Side-chain edits in a minibinder against a MarR family regulator

The target is a DNA-binding MarR family transcriptional regulator from Negativicutes.

Target sequence: MNDTSQIKTLRHDMRLLARKMELMTKGEASCCGITLTQCHLLTEIGWAGAASLNTLSERLGVDKSTMSRNIDILVNSNLVSRTIDPDNRRAVTITLTDEGNKLFMQVETSMTQFYETFYNALPADKRSQILESLELLLAAIPAGRWC

Starting minibinder sequence: NADDFLSEDEFVELFREHLREQERRFRRENGGDERAVRIFSIVFQAQFQDAYRLFLLLKLLLNS

A model of the two together, with the target as the first chain:
């Protein structure tokens, strides 16, 4: 009934959610020479199929020099390849190797199975409402940088 | 209602059990290559952050 109270609740809940999400990204861990950021880079390349350094930098919010170093590490691990555009030698395309793609596919299959279990844990009569709410939130949040 | 949905502890345990099962499967399918298993585990655990963020959002949406 009081729209002001509902707006304050929304603001409070979104602030708490953002804080919890920020705490999760603290304490990146490295094992086998691959950081958490490099794992996200691997999966972004897999989802894209092929991407430029500029696209990956924008998508992950990482500057170009840092992104180039992360790509080098994945290349040295034989998970990622750089390919020069034969028509434009300054254009470099980033793709997965065969080894990287096999890893990506196994991770994707395993995560899909997890999401099935997670989806089935939702109350059955709320599933459509939740999906609609997520779509509305995504549509309401501007893409890219603020201001 | 939100009370019928997973608790945070239940969600974390659900993920941990799934990870253990997927590590066992991956190890079997890749000849026991422990370096490959560790890379798989790190990449898979990176995806957990997104799943946990979704879990928090869904808890919020179900509380309304």
């Amino acid at each position: 009934m009081n729209d002001t109270s509902q707006i304050k609740t929304l603001r409070h809940d979104m602030r708490l959610l953002a804080r919890k999400m920020e705490l999760m990204t603290k304490g990146e861990a490295s094992c086998c020479g691959i950081t958490l950021t490099q794992c996200h880079l691997l999966t972004e390349i897999g989802w894209a199929g092929a991407a430029s350094l500029n696209t990956l930098s924008e998508r992950l919010g990482v500057d170009k020099s840092t992104m180039s170093r992360n790509i080098d590490i994945l290349v040295n691990s034989n998970l990622v390849s750089r390919t020069i555009d034969p028509d434009n030698r300054r254009a470099v395309t980033i793709t997965l190797t065969d080894e990287g793609n096999k890893l990506f596919m196994q991770v994707e299959t395993s995560m899909t199975q997890f999401y099935e279990t997670f989806y089935n844990a939702l109350p059955a009569d709320k599933r459509s409402q939740i999906l609609e709410s997520l779509e509305l939130l995504l549509a309401a949040i501007p893409a890219g940088r603020w201001c | 209602n939100a009370d019928d949905f997973l608790s945070e502890d239940e969600f974390v345990e659900l993920f941990r059990e799934h990870l253990r099962e997927q590590e066992r499967r991956f190890r079997r399918e890749n000849g026991g290559d422990e370096r490959a298993v560790r890379i798989f585990s790190i990449v898979f655990q990176a995806q957990f952050q997104d799943a946990y963020r979704l879990f928090l959002l869904l808890k919020l949406l179900l509380n309304s």

Every structure and binding outcome described here comes from computation rather than experiment.

1. The first step makes the binder edits F26V and Q49A. F26, in helix 1, rests against target Q106, while Q49, in helix 2, touches target L36 and hydrogen-bonds to target H40. The predicted outcome is a more stable complex, and this variant becomes the current lead. V26 still meets target Q106, A49 now touches target M21, and binder R25 and N30 gain hydrogen bonds to target S110 and K102, respectively. Smaller side chains may let the helices settle differently, though neither edit can be credited alone.

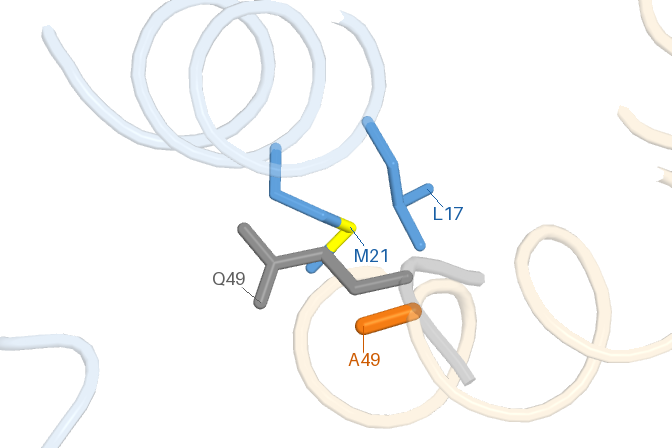
Q49A near target L17 and M21, with the old binder laid onto the new pose (old side chain gray, new side chain orange, target residues blue). Dashes in these pictures mark polar contacts in a single prediction; only those that persist from model to model count as bonds in the text.

2. N30D and L56H alter a helix 1 asparagine that hydrogen-bonds to target K102 and a helix 2 leucine that touches target L17. According to the model, the pair likely diminishes binding, so the current lead stands. D30 forms a salt bridge with target K102, and H56 contacts target L17 and K20. These contacts do not explain the loss, although a polar ring may suit the target's leucine poorly.

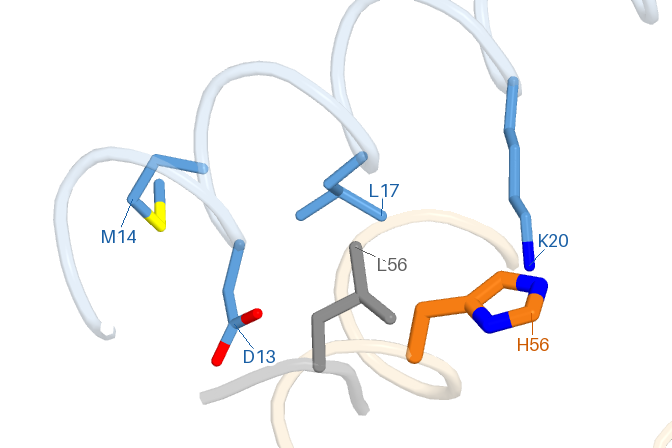
L56H beside target D13, M14, L17 and K20.

3. A51T and Y52N change neighbours in helix 2. A51 lies against target F114 and Y115, while Y52 touches target L17 and K20 and hydrogen-bonds to the latter. Relative to the current lead, the predicted interaction is far weaker, and both edits are dropped. The variant cannot be placed reliably on the target. Branched threonine may crowd the target's aromatic rings, or asparagine may be too short to replace tyrosine.

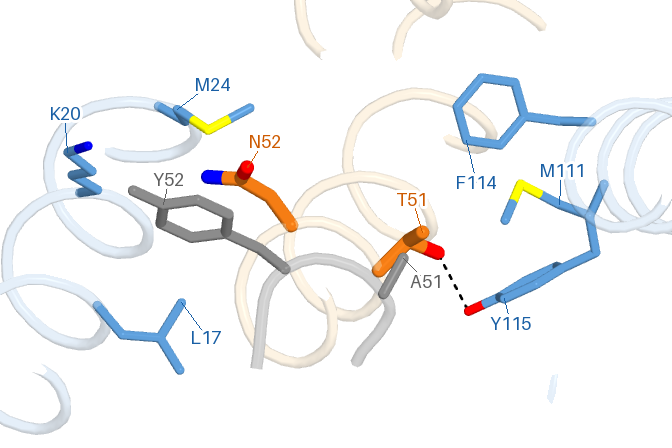
A51T and Y52N with target L17, K20, F114 and Y115.

4. R35Y and L57K lie far apart on helix 2, where R35 grazes target S77 and E99 and L57 only just reaches target L137. Together they sharply decrease the binder's predicted affinity and are not kept. No dependable bound structure emerges. Such light contacts hardly explain so large a loss, but lysine may bring charge into nonpolar surroundings, and tyrosine removes a positive charge near target E99.

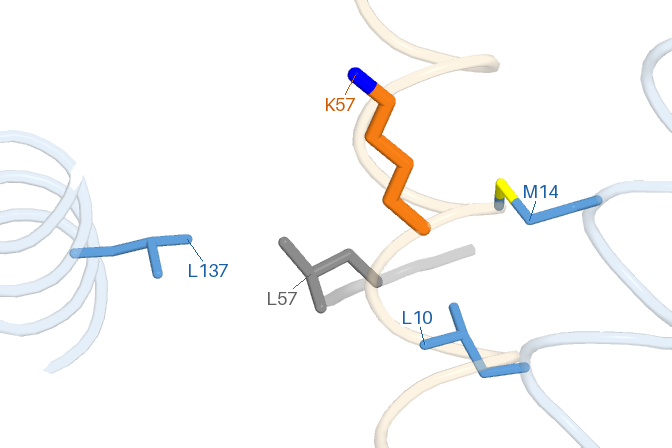
L57K laid onto the earlier design's pose, near target L10, M14 and L137.

5. Y52F removes the hydroxyl from the binder tyrosine that touches target L17 and hydrogen-bonds to target K20, and L62A shortens a leucine that meets target K126 and I130 near the end of helix 2. The computed outcome is a less stable complex, leaving the current lead in place. F52 shifts to target M24, and A62 retains only target I130. Binder L57 gains target L17, but binder R25 loses its bond to target S110 and binder A51 parts from target F114. Lost contact at either edited site could be responsible.

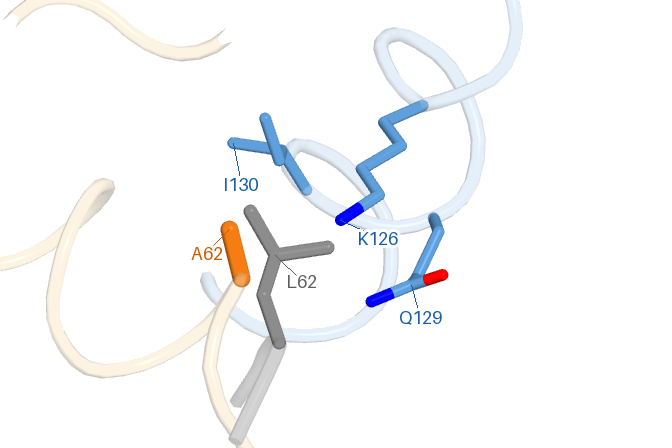
L62A alongside target K126, Q129 and I130.

6. F40Y and F44K alter successive turns of helix 2. F40 sits among target L103, Q106, V107 and S110, and F44 covers target S110 and M111. The model suggests that binding is greatly diminished, and the pair is set aside. The binder's position becomes uncertain. Burying a lysine where a phenyl ring lay is plausibly costly, though the added hydroxyl at position 40 may also contribute.

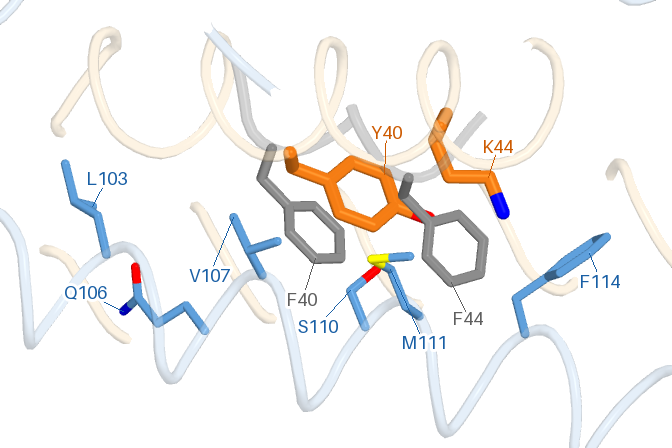
F40Y and F44K facing target L103, Q106, V107, S110 and M111.

7. F11W and L14R fall in helix 1, where F11 lies against target F114 and F118 and L14 touches target T117. Compared with the current lead, the modelled interaction is much weaker, so neither edit is retained. There is no trustworthy structure from which to read new contacts. Tryptophan may be too large for this aromatic cluster, or arginine too polar for its edge.

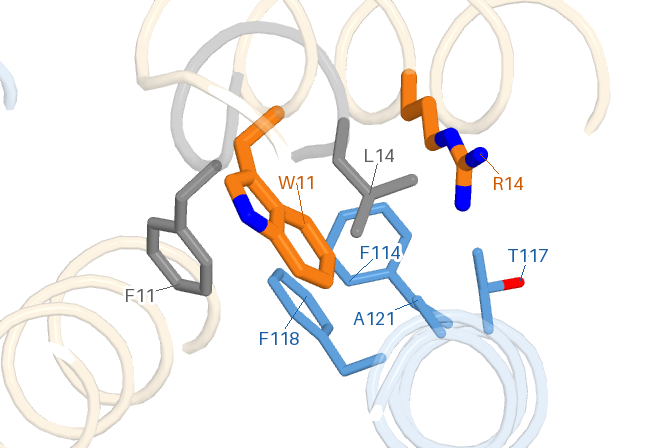
F11W and L14R near target F114, T117, F118 and A121.

8. F11H and V43E change one residue in each binder helix. F11 contacts target F114 and F118, while V43 nestles against target C39, L42 and V107. The double change greatly decreases expected affinity and is discarded. The model finds no convincing arrangement of the two chains. Both edits put polar groups against nonpolar surfaces, where the cost of shedding water probably goes unrepaid.

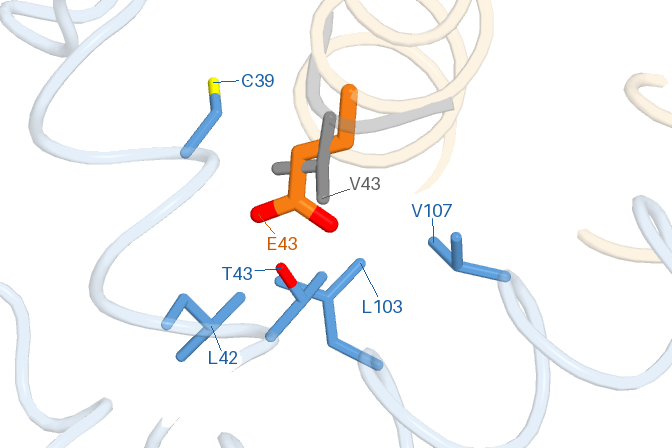
V43E laid onto the earlier design's pose, among target C39, L42, T43 and V107.

9. I42A trims a helix 2 residue that only brushes target C32, I34 and C39. The predicted effect is to stabilize the complex, and I42A joins F26V and Q49A in the current lead. A42 lightly touches target C31, I34 and C39, while binder V43 loses contact with target L42 and binder Y52 with target K20. The contacts do not account for the gain. Alanine favors helices more than isoleucine does, and its size may also relieve crowding.

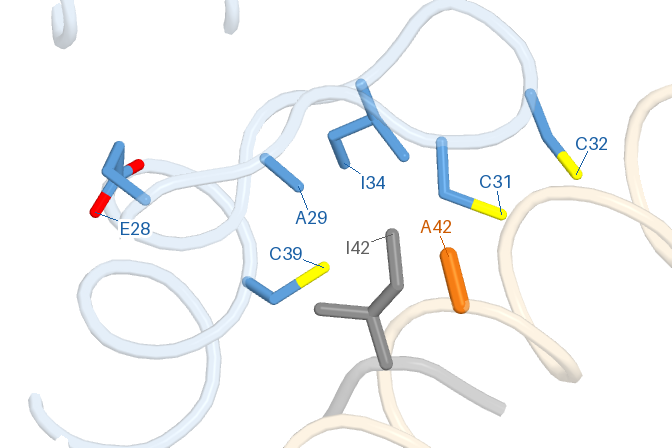
I42A beside target C31, C32, I34 and C39.

10. Q22G removes a helix 1 side chain that hydrogen-bonds to target S110 and Q113, and L58V shortens a helix 2 residue lying against target F118 and L122. By the model's account, the pair likely enhances binding, and both edits enter the current lead. G22 scarcely reaches target S110, and V58 meets target F118 and I130. Binder H18 trades its hydrogen bond to the backbone of target S110 for bonds to target T117 and the backbone of target Q113. Removing the glutamine may permit this shift, but the edits are not tested separately.

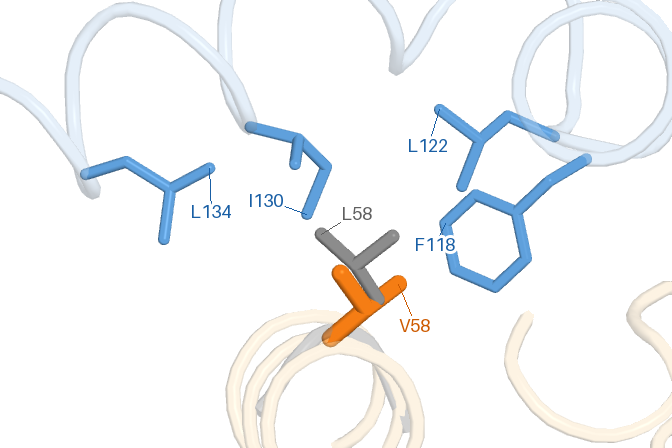
L58V with target F118, L122, I130 and L134.

11. N30E and L62V replace a binder asparagine that hydrogen-bonds to target K102 and Q106 and a leucine that contacts target P123, K126 and I130. The predicted interaction is about as strong as in the current lead, which is retained. E30 only skims target K102, while V62 touches target P123 and makes a backbone hydrogen bond to target K126. Binder E29 loses its bond to target K102, but new contacts from binder L6 to target F118 and from binder R25 to target Q106 may compensate.

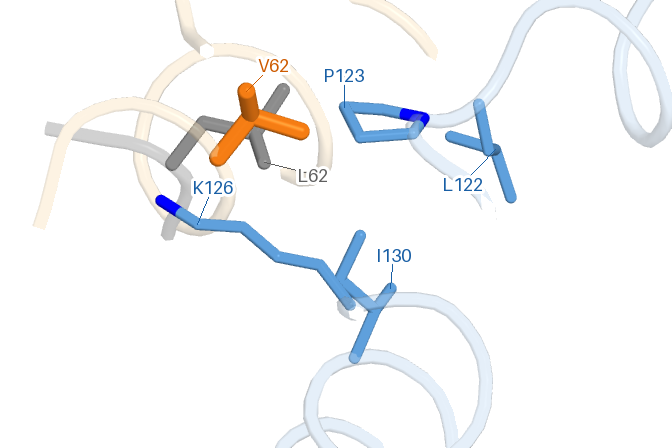
L62V near target L122, P123, K126 and I130.

12. N1Q and H18N affect the binder's amino terminus and helix 1. N1 has glancing contact with target P123 and K126, whereas H18 lies against target Q113, F114 and T117 and forms the hydrogen bonds gained in step 10. The changes leave computed affinity essentially unaltered and are not adopted. Q1 makes no lasting contact, and N18 keeps only target F114, suggesting that the histidine's hydrogen bonds contribute little net stability.

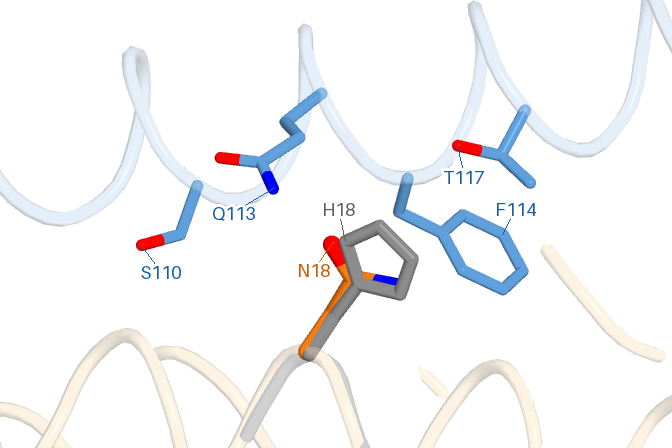
H18N opposite target S110, Q113, F114 and T117.

13. L62I exchanges the binder leucine beside target P123, K126 and I130 for its isomer. The predicted outcome is a complex of much the same stability, so the current lead stays. I62 touches target P123 and I130 and makes a backbone hydrogen bond to target K126. Together with step 11, this suggests that several branched nonpolar side chains serve equally here.

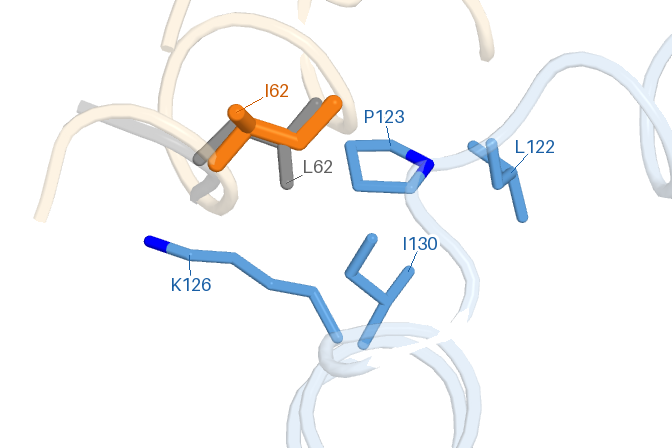
L62I with target L122, P123, K126 and I130.

14. V58I adds a carbon to the helix 2 valine that contacts target F118 and I130. The model indicates little effect on binding, and valine is kept. I58 additionally reaches target L122, and binder L6 gains contact with target F118. The extra packing brings no evident benefit, perhaps because valine already covers this patch adequately.

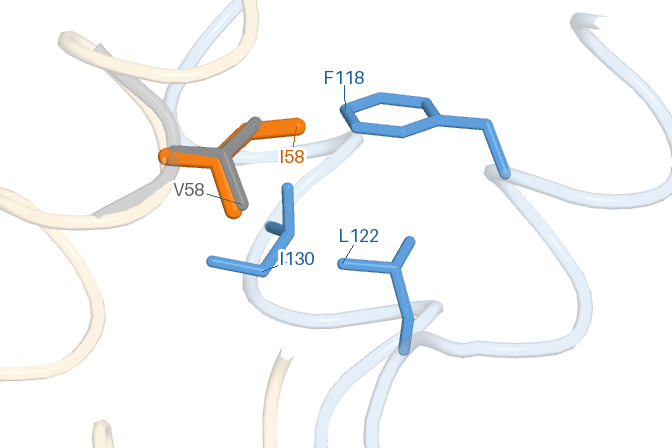
V58I against target F118, L122 and I130.

15. Y52F is now made alone, in a binder whose Y52 rests on target M24. Relative to the current lead, the modelled interaction is neither clearly stronger nor weaker, and tyrosine remains. F52 keeps the same contact, so the hydroxyl appears dispensable. This points toward L62A as the cause of the loss in step 5, though only tentatively, because Y52 still hydrogen-bonds to target K20 in that earlier lead.

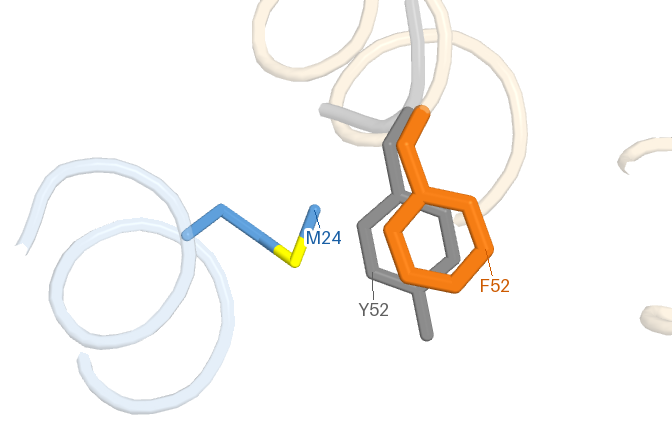
Y52F next to target M24.

16. Q45A shortens a helix 2 glutamine that has no persistent contact with the target. The change does not appreciably alter predicted affinity and is not carried forward. A45 likewise stays clear of the target, which probably explains the indifference.

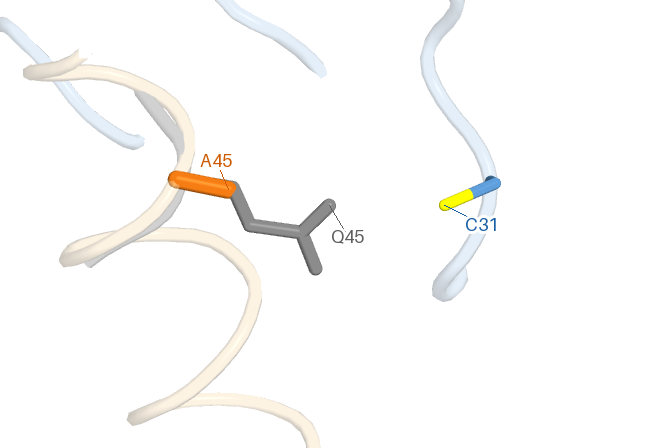
Q45A shown with target C31.

17. H18F puts a phenyl ring in place of the binder histidine that touches target F114 and hydrogen-bonds to target Q113 and T117. The computed stability of the complex is roughly unchanged, and the current lead holds. F18 contacts the same residues without hydrogen bonds, and binder F15 gains target M111. As in step 12, the polar bonds at this position seem optional.

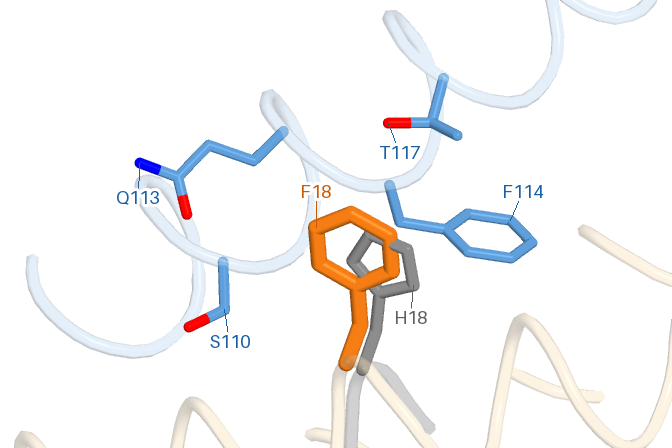
H18F beside target S110, Q113, F114 and T117.

18. V43Y enlarges a helix 2 residue that meets target C39 and V107, while L60V shortens one that rests on target D13. From the model's estimate, the pair likely diminishes binding, and it is rejected. Y43 keeps the valine's contacts, adds target L42, T43 and F104, and hydrogen-bonds to target T43, whereas V60 hardly reaches target D13. Accommodating the ring may strain the fit, or the loss at position 60 may outweigh any gain.

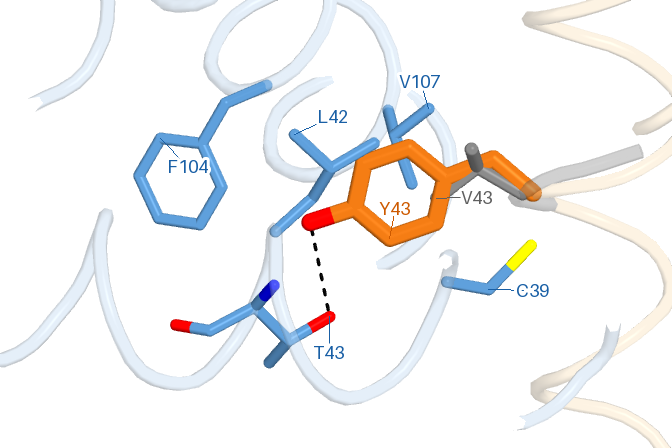
V43Y among target C39, L42, T43, F104 and V107.

19. L6I changes a residue in the binder's amino-terminal loop that touches target A121. The predicted interaction is comparable to that of the current lead, which keeps its leucine. I6 makes only faint contact with target A121, suggesting that this peripheral packing matters little.

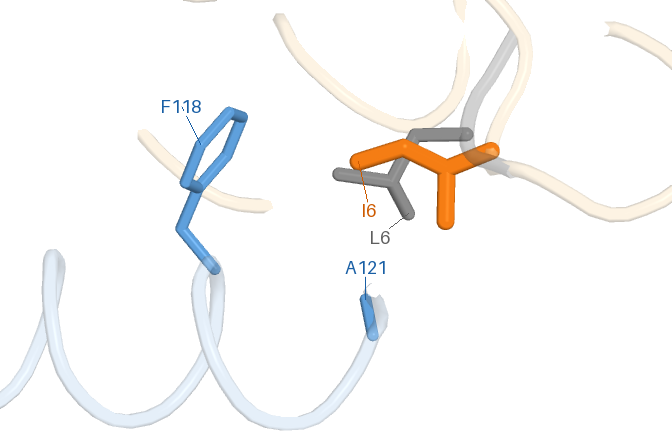
L6I near target F118 and A121.

The best design overall is the lead from step 10, which carries Q22G, F26V, I42A, Q49A and L58V and is predicted to bind far better than the start.

Final minibinder sequence: NADDFLSEDEFVELFREHLREGERRVRRENGGDERAVRIFSAVFQAQFADAYRLFLLVKLLLNS

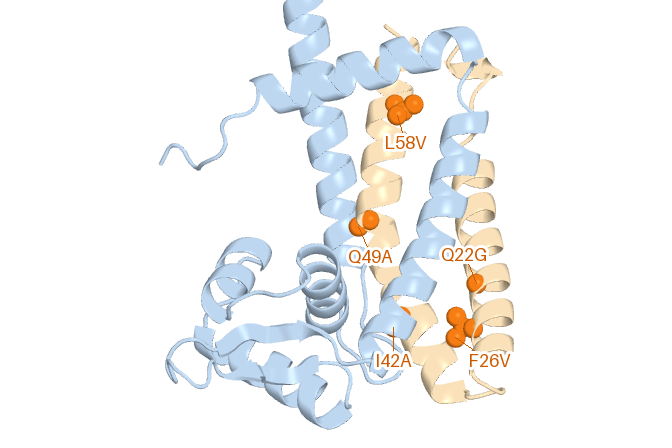
The whole final complex, with the target pale blue, the binder pale orange and the side chains that differ from the start as orange spheres.

The predictions favor a binder that presents a largely nonpolar face across two helices. Binder F11, L14, F15, A51, L54 and F55 gather around target F114, Y115 and F118, while binder F40, V43 and F44 cover target C39, V107, S110 and M111. The favored side chains are phenylalanine at 11, 40 and 44, leucine at 14, and compact nonpolar residues at 43 and 51. Further along helix 2, binder L56 and L57 meet target L17, and binder V58, L61 and L62 surround target I130. Position 52 accepts tyrosine or phenylalanine, position 58 valine or isoleucine, and position 62 leucine, isoleucine or apparently valine.

The predictions also favor alanine over isoleucine at binder position 42 and, on the evidence of paired edits, smaller residues at 22, 26 and 49. Positions 6, 18 and 45 tolerate the replacements tried. They disfavor adding charge, polarity or bulk to the nonpolar face, although each large loss involves two edits and cannot be assigned to either one. An added hydrogen bond or salt bridge is not by itself a sign of stronger predicted binding.